Substitutions in an antibody Fv against glutaredoxin

The target was glutaredoxin from Pentapetalae, with this sequence: MIYMKGVPDLPRCGFSSLAVRVLKEYSIPISARNILENVELKNAVKAYSNWPTFPQIFIKGEFIGGSDIILNMHQNGELKEKLKDIMGGSEKAE

The starting Fv, numbered sequentially along each of its heavy (HC) and light (LC) chains, was: VH: QVQLQQSGAELVKPGASVKISCKASGYTFTVSFMNWVKQRPGKGLEWIGQIYPIFDLTNYNGKFKGKATLTADKSSSTAYMQFSSLTSEDSAVYFCARLEGRGLRIRFYWGQGTTLTVSS VL: DIQMTQTTSSLSASLGDRVSISCRASQDIDILANWYQQKPDGTVKLLIHYSKKLASGVPSRFSGSGFGTDYSLTITNLEQEDIATYFCQQLWLLPWTFGAGTKLEIK

Folding the sequences together gives this model.
């Protein structure tokens, strides 16, 4: 799940566009919510994650971080590890 | 320390094209947005667009789509902005600016500016 | 596009004074407002990010505040080096937009 400014096909913020671009490297369905549509949603997500900015990326209900965090995790392989169950479980050999 | 060194002043004729460069150092060029900003006397600052070099990911101000083209050379840590079909309205100072985006640290680090003069 | 309005285009003040520069966004920008100083030689520096956070090396006589649509930069104990133009910027939505600037002059 990504909480973002806009939608994946039309991001409204550079950092939201970056987050979408990183997730597209994994060939996964991107579940997204546009926080610009609902101020109560925006405030609820901030309160839940205790994080003041968007995008916010959640994997299996866990708050992972924003675009800078997931890019760093992409570059060091941690994001692939977090996403492997969603990618069809092909990583179970370990 | 972050340093952005822009190419020198340009004097060009209407209808021409120009390419302005911005050489970066002091940070990881490929994983930071590079922005371009126009400043005309008395007109303030206008954001042109940005590029994220590792993905060649661009976002443009709709006002500058088709006018400006942003590219990056990752091997030389240099960003470029090319203008086409220049008019006198394009005479301005152009800045490159690195956008840091870490948590609440969302902020520009500016180059020195490049003066572009479009004159017949 | 989000408009950032600085209604005051220029200010005159004396050394040692306190001044405030206002900036109003056309919609809520979720505290994502920055302030920049442009010296007469054209160089631009960050002063404040996230409405109130002071950038490294900026004197503590600069401060920022704001919420929702209304933001301000305050300078106390004005010094000669504070002669500059001051711009607000929003970083909530693309395109990134700036205020028109407020030129500060010292009498």
């Amino acid at each position: 799940m990504i909480y973002m400014k806009g939608v994946p096909d039309l991001p409204r913020c550079g950092f939201s566009s970056l987050a979408v671009r990183v997730l597209k490297e994994y060939s996964i369905p991107i579940s997204a919510r546009n926080i610009l549509e609902n101020v109560e949603l925006k405030n609820a997500v901030k309160a839940y994650s205790n994080w003041p900015t968007f995008p916010q990326i959640f994997i299996k209900g866990e708050f992972i971080g924003g675009s800078d965090i997931i890019l760093n995790m992409h570059q060091n392989g941690e994001l692939k590890e977090k996403l492997k169950d969603i990618m069809g479980g092909s990583e179970k050999a370990e | 320390q972050v340093q952005l060194q822009q190419s020198g002043a340009e004097l060009v004729k209407p209808g021409a094209s120009v390419k302005i460069s911005c050489k970066a150092s002091g940070y990881t060029f490929t994983v930071s947005f590079m922005n371009w900003v126009k400043q005309r006397p008395g007109k303030g600052l206008e954001w042109i667009g940005q590029i994220y070099p590792i993905f060649d990911l661009t976002n443009y101000n709709g006002k500058f789509k088709g006018k400006a083209t942003l590219t990056a050379d990752k091997s030389s840590s240099t960003a470029y902005m090319q203008f086409s079909s220049l008019t006198s309205e394009d005479s301005a100072v152009y800045f490159c600016a690195r956008l840091e985006g870490r948590g609440l640290r969302i902020r520009f680090y500016w180059g020195q500016g490049t003066t572009l003069t479009v004159s017949s | 596009d989000i408009q950032m309005t600085q209604t005051t285009s220029s200010l005159s003040a004396s050394l040692g004074d306190r001044v405030s520069i206002s900036c109003r966004a056309s919609q809520d920008i979720d505290i994502l407002a920055n302030w920049y100083q442009q010296k007469p030689d054209g160089t631009v520096k960050l002063l404040i990010h996230y409405s109130k956070k002071l950038a490294s090396g900026v004197p503590s006589r600069f401060s920022g505040s704001g919420f929702g649509t209304d933001y301000s930069l305050t300078i106390t104990n004005l010094e000669q080096e504070d002669i500059a133009t001051y711009f607000c910027q929003q970083l909530w939505l693309l395109p990134w937009t700036f205020g028109a600037g407020t030129k500060l002059e010292i009498k």

All structures described here, and all gains, losses and ties, were computed rather than measured.

HC F55Q + HC G101Y + HC I106Y was predicted to bind worse than the starting design. HC Phe55 had covered target Leu18, Arg21, Val22 and Leu71; glutamine gave up Val22, though it made a backbone hydrogen bond with Arg21. Both new tyrosines touched target Phe15, and HC Tyr101 hydrogen-bonded to target Thr53. Lost nonpolar contact may have outweighed the added bonds.

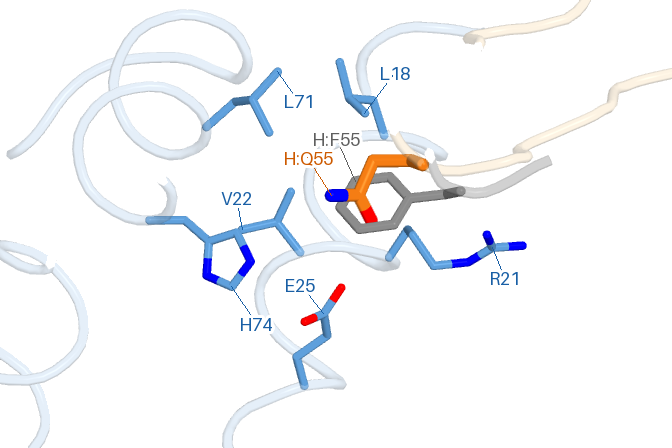
HC F55Q near target Leu18, Arg21, Val22 and Leu71, with the old side chain gray, the new one orange and target residues blue. Throughout, dashed lines are the polar contacts of just the one model drawn; a bond that most other predictions lack is treated as absent in the text.

Predicted binding was also weaker than the start with HC F33L + HC Y52V + LC W92Q. HC Leu33 lost target Gly14 and Leu18, and HC Val52 lost target Leu71. LC Gln92 hydrogen-bonded to target Lys5 but lacked the tryptophan's contacts with target Ile35, Leu36 and Lys42. Each substitution removed an aromatic side chain, and their combined loss of surface was the likely cost.

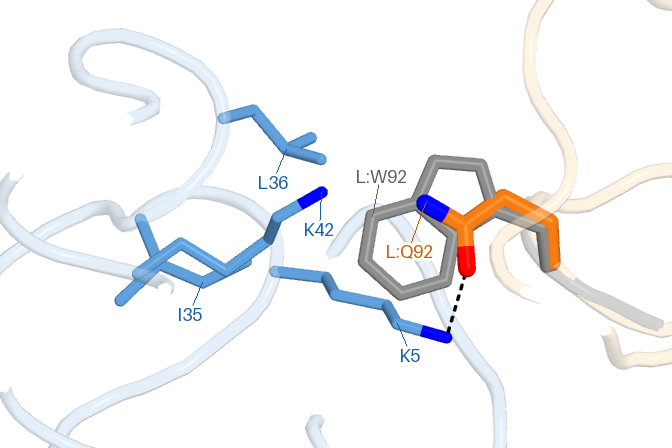
LC W92Q beside target Lys5, Ile35, Leu36 and Lys42.

With HC Y52A + HC F55K + LC D28N, predicted affinity fell sharply. The complex could not be modelled reliably, so the new contacts were unknown. Both HC rings had rested on target Leu18 and Leu71, and a lysine near target Arg21 may have added repulsion. LC Asp28 had only grazed target Lys42.

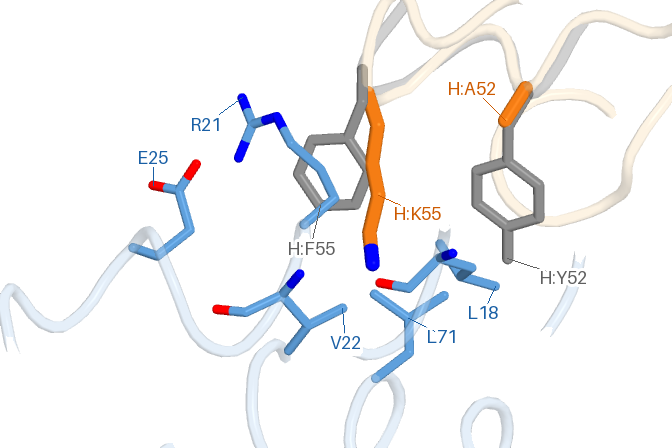
HC Y52A + HC F55K laid onto the starting pose, near target Leu18, Arg21 and Leu71.

LC L93I left predicted binding essentially unchanged and was not kept. Isoleucine retained leucine's contacts with target Arg12 and Leu36 but not Lys5, suggesting that this last contact mattered little.

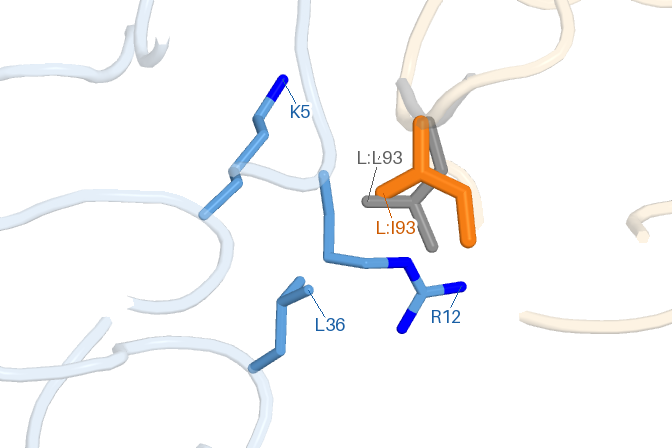
LC L93I next to target Lys5, Arg12 and Leu36.

HC R105A was predicted to diminish binding. Neither residue touched the target consistently, so direct contacts did not explain the result. LC Trp96 lost contact with target Cys13, perhaps through an indirect shift of the loops.

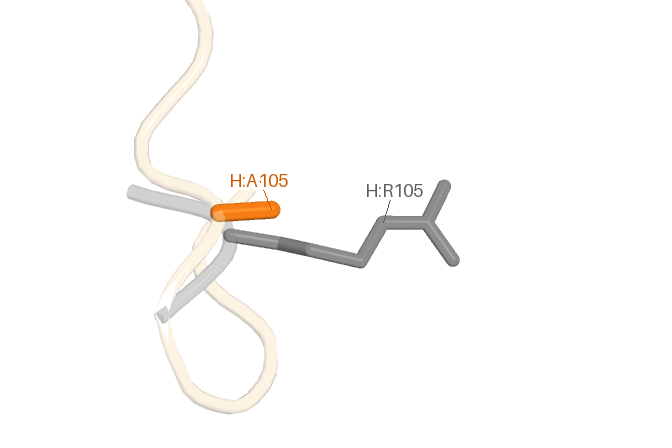
HC R105A, with no target residue close enough to draw.

HC L57F + HC L99Y + LC L93G was predicted to bind far worse than the start, and no dependable pose emerged. HC Leu57 had lain against target Ser17 and Leu18, HC Leu99 against target Phe15, and LC Leu93 against target Lys5, Arg12 and Leu36. The larger rings may have crowded their sites, while glycine removed a side chain altogether.

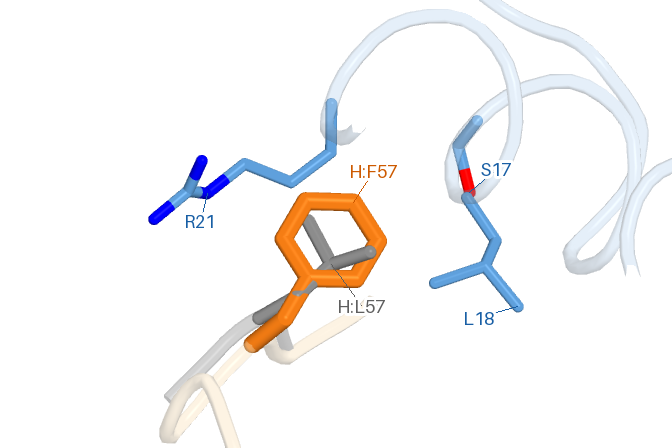
HC L57F near target Ser17, Leu18 and Arg21.

HC V31L made no appreciable difference to predicted affinity, so the start remained the current lead. Valine in this CDR-H1 position had sat against target Leu71, whereas leucine only brushed target Leu71 and Gln75.

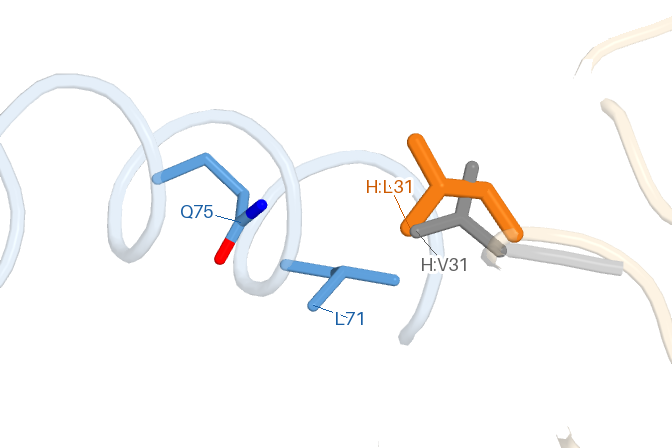
HC V31L beside target Leu71 and Gln75.

For HC V31L + HC F55L + HC G101Y, predicted binding was much weaker. HC Leu55 held only target Arg21, abandoning Leu18, Val22 and Leu71, and HC Leu31 again loosened its contact with target Leu71. HC Tyr101 reached target Phe15 and Thr53. Since HC V31L alone was neutral, the other substitutions or their combination seemed responsible.

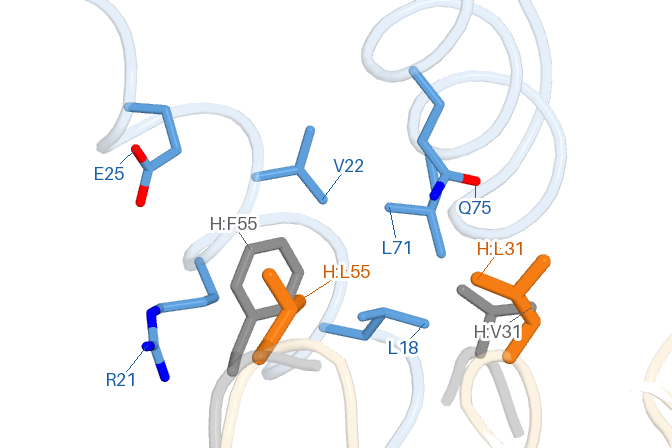
HC V31L + HC F55L near target Leu18, Arg21, Val22 and Leu71.

Predicted affinity fell steeply with HC F55D + HC L99W + LC L32Y. No trustworthy structure was obtained. Aspartate would poorly suit the largely nonpolar patch under HC Phe55, and tryptophan may not have fitted where HC Leu99 met target Phe15. The effect of replacing LC Leu32, which had skimmed target Lys5, could not be separated.

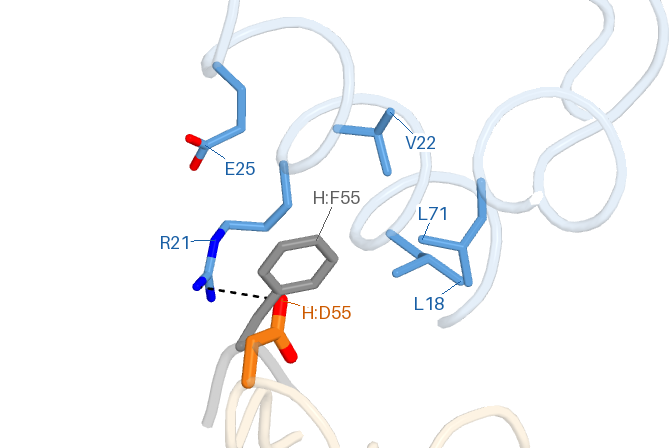
HC F55D among target Leu18, Arg21, Val22, Glu25 and Leu71.

HC I54L + HC G101L + LC L94N was predicted to boost binding and became the current lead. In CDR-H3, HC Leu101 settled against target Phe15 and Asp68, which glycine had scarcely reached. Nearby, HC Gly103 gained a backbone hydrogen bond to target Asp68, and HC Leu104 reached target Trp51. LC Asn94 kept the backbone pairing with target Arg12 but traded packing there for a hydrogen bond to the target Gly14 backbone. HC Leu54 stayed peripheral. Filling the space beside target Phe15 was a plausible benefit, although no substitution was tested alone.

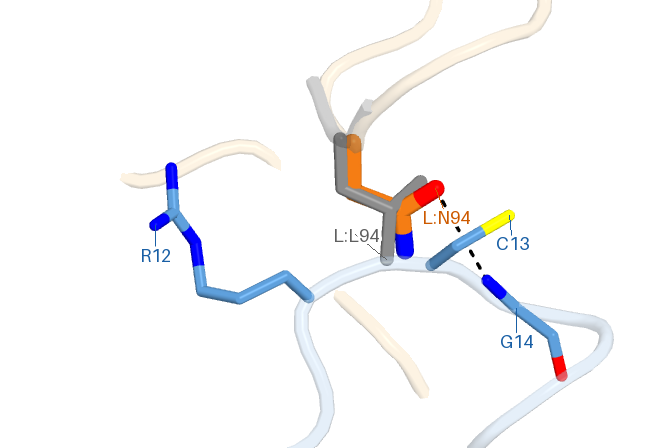
LC L94N alongside target Arg12, Cys13 and Gly14.

Adding HC Y52D to this lead made predicted binding weaker. Tyrosine had spanned target Leu18 and Leu71, but aspartate reached only Leu18, and HC Val31 also lost target Leu71. A short, charged side chain probably covered these leucines poorly.

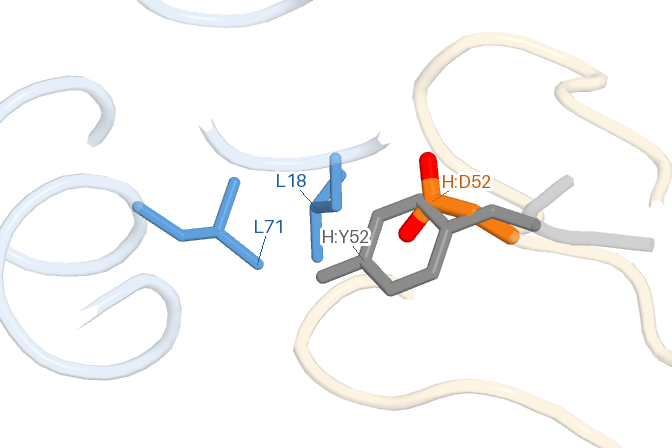
HC Y52D near target Leu18 and Leu71.

LC L91A was predicted to bind about as well as the current lead and was not carried forward. Leucine had only skirted target Lys5 and Cys13, and alanine remained faintly in touch with Lys5, so there was apparently little to lose.

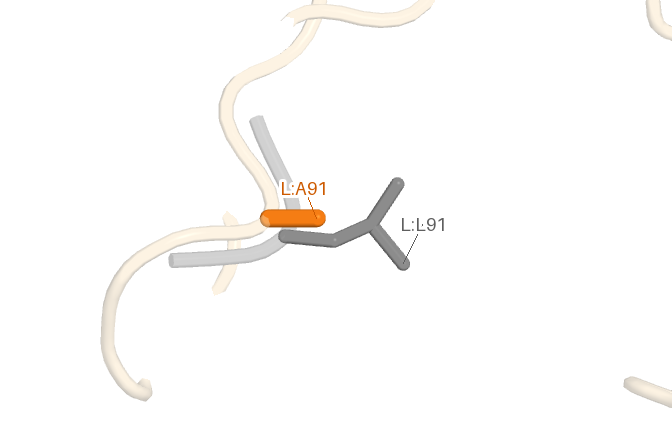
LC L91A, with no target residue near enough to be shown.

With LC L32E, predicted affinity rose, and this design became the current lead. The CDR-L1 leucine had hardly engaged target Lys5 and Thr53, whereas glutamate formed a salt bridge with Lys5. LC Asp30 also recovered a salt bridge to target Lys42 that the previous lead had lost. Charge pairing probably explained the gain, which came despite losing the hydrogen bond from LC Asn94 to target Gly14 and the contacts of HC Ile106 with target Phe15 and LC Trp96 with target Cys13.

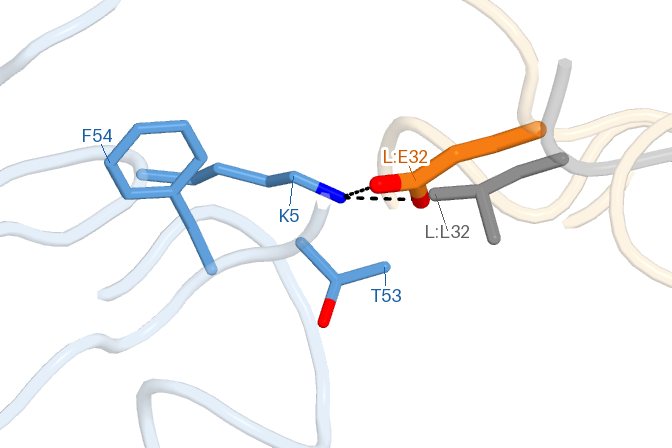
LC L32E beside target Lys5, Thr53 and Phe54.

HC F55Y + HC L104V + LC L93H was predicted to bind worse than the new lead. HC Tyr55 lost phenylalanine's contacts with target Val22 and Glu25, while HC Val104 kept target Trp51 and Pro52. LC His93 hydrogen-bonded to target Arg12 but left target Lys5. Poorer coverage by HC Tyr55 was one possible cause.

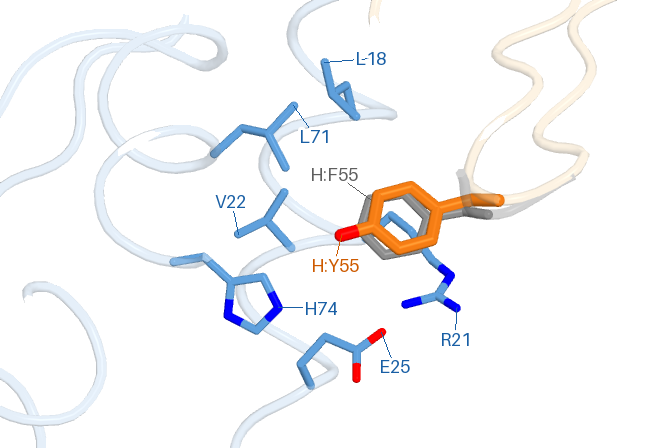
HC F55Y near target Leu18, Arg21, Val22, Glu25 and Leu71.

HC V31I + HC R102P + LC I31P diminished predicted binding. HC Ile31 still met target Leu71, HC Pro102 stayed marginal at target Asp68, and LC Pro31 lost only a faint contact with target Pro52. These small changes explained little; the prolines may have constrained their loops unfavorably.

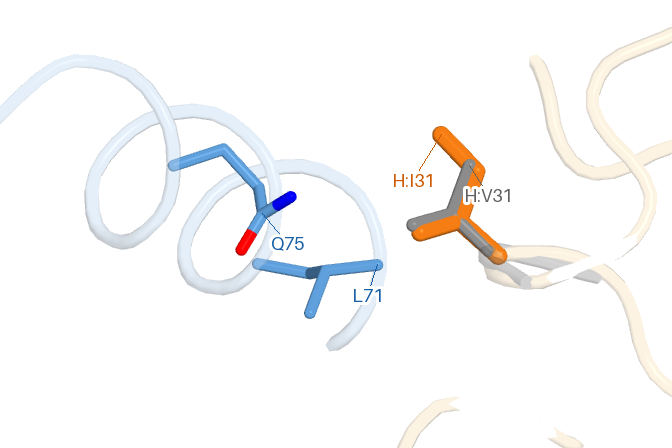
HC V31I next to target Leu71 and Gln75.

With HC G103Y + HC I106R + LC K52S, predicted binding was far weaker. HC Tyr103 preserved the backbone bond to target Asp68, and LC position 52 had no stable contact either way. Unlike isoleucine in the lead, HC Arg106 touched target Phe15, but it put positive charge near target Lys5. That repulsion may have contributed, along with the loss of the salt bridge from LC Asp30 to target Lys42.

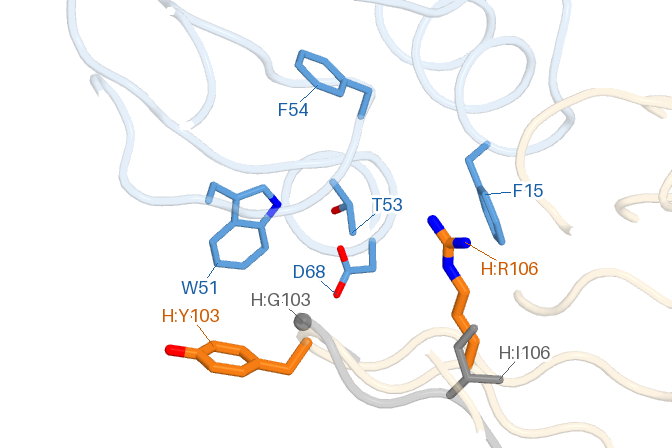
HC G103Y + HC I106R near target Phe15, Trp51, Thr53 and Asp68.

The best design carried HC I54L + HC G101L + LC L32E + LC L94N and was predicted to bind far better than the start, with a confidently modelled interface: VH: QVQLQQSGAELVKPGASVKISCKASGYTFTVSFMNWVKQRPGKGLEWIGQIYPLFDLTNYNGKFKGKATLTADKSSSTAYMQFSSLTSEDSAVYFCARLELRGLRIRFYWGQGTTLTVSS VL: DIQMTQTTSSLSASLGDRVSISCRASQDIDIEANWYQQKPDGTVKLLIHYSKKLASGVPSRFSGSGFGTDYSLTITNLEQEDIATYFCQQLWLNPWTFGAGTKLEIK

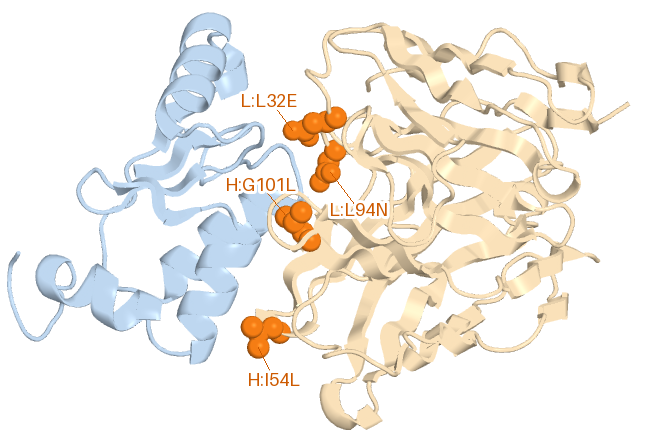
The whole final complex, with the target pale blue, the binder pale orange and the substituted side chains as orange spheres.

Overall, the predictions favored aromatic cover of the target patch around Leu18, Val22 and Leu71, supplied by HC Phe33, Tyr52 and Phe55. They favored leucines at HC 99 and 101 against target Phe15, an aliphatic residue at HC 104 by target Trp51 and Pro52, and LC Trp92 over target Ile35 and Leu36. LC 93 accepted leucine or isoleucine, and LC 94 paired with target Arg12 through its backbone. Acidic residues suited the target's lysines, with LC Glu32 facing Lys5 and LC Asp30 facing Lys42 and Lys46. Single substitutions most directly supported HC Tyr52, LC Glu32 and the noncontacting HC Arg105; most other preferences rested on contacts and combined changes. The predictions argued against making the interface aromatics smaller or more polar and, more tentatively, against large rings at HC 99, prolines at HC 102 or LC 31, and positive charge near target Lys5.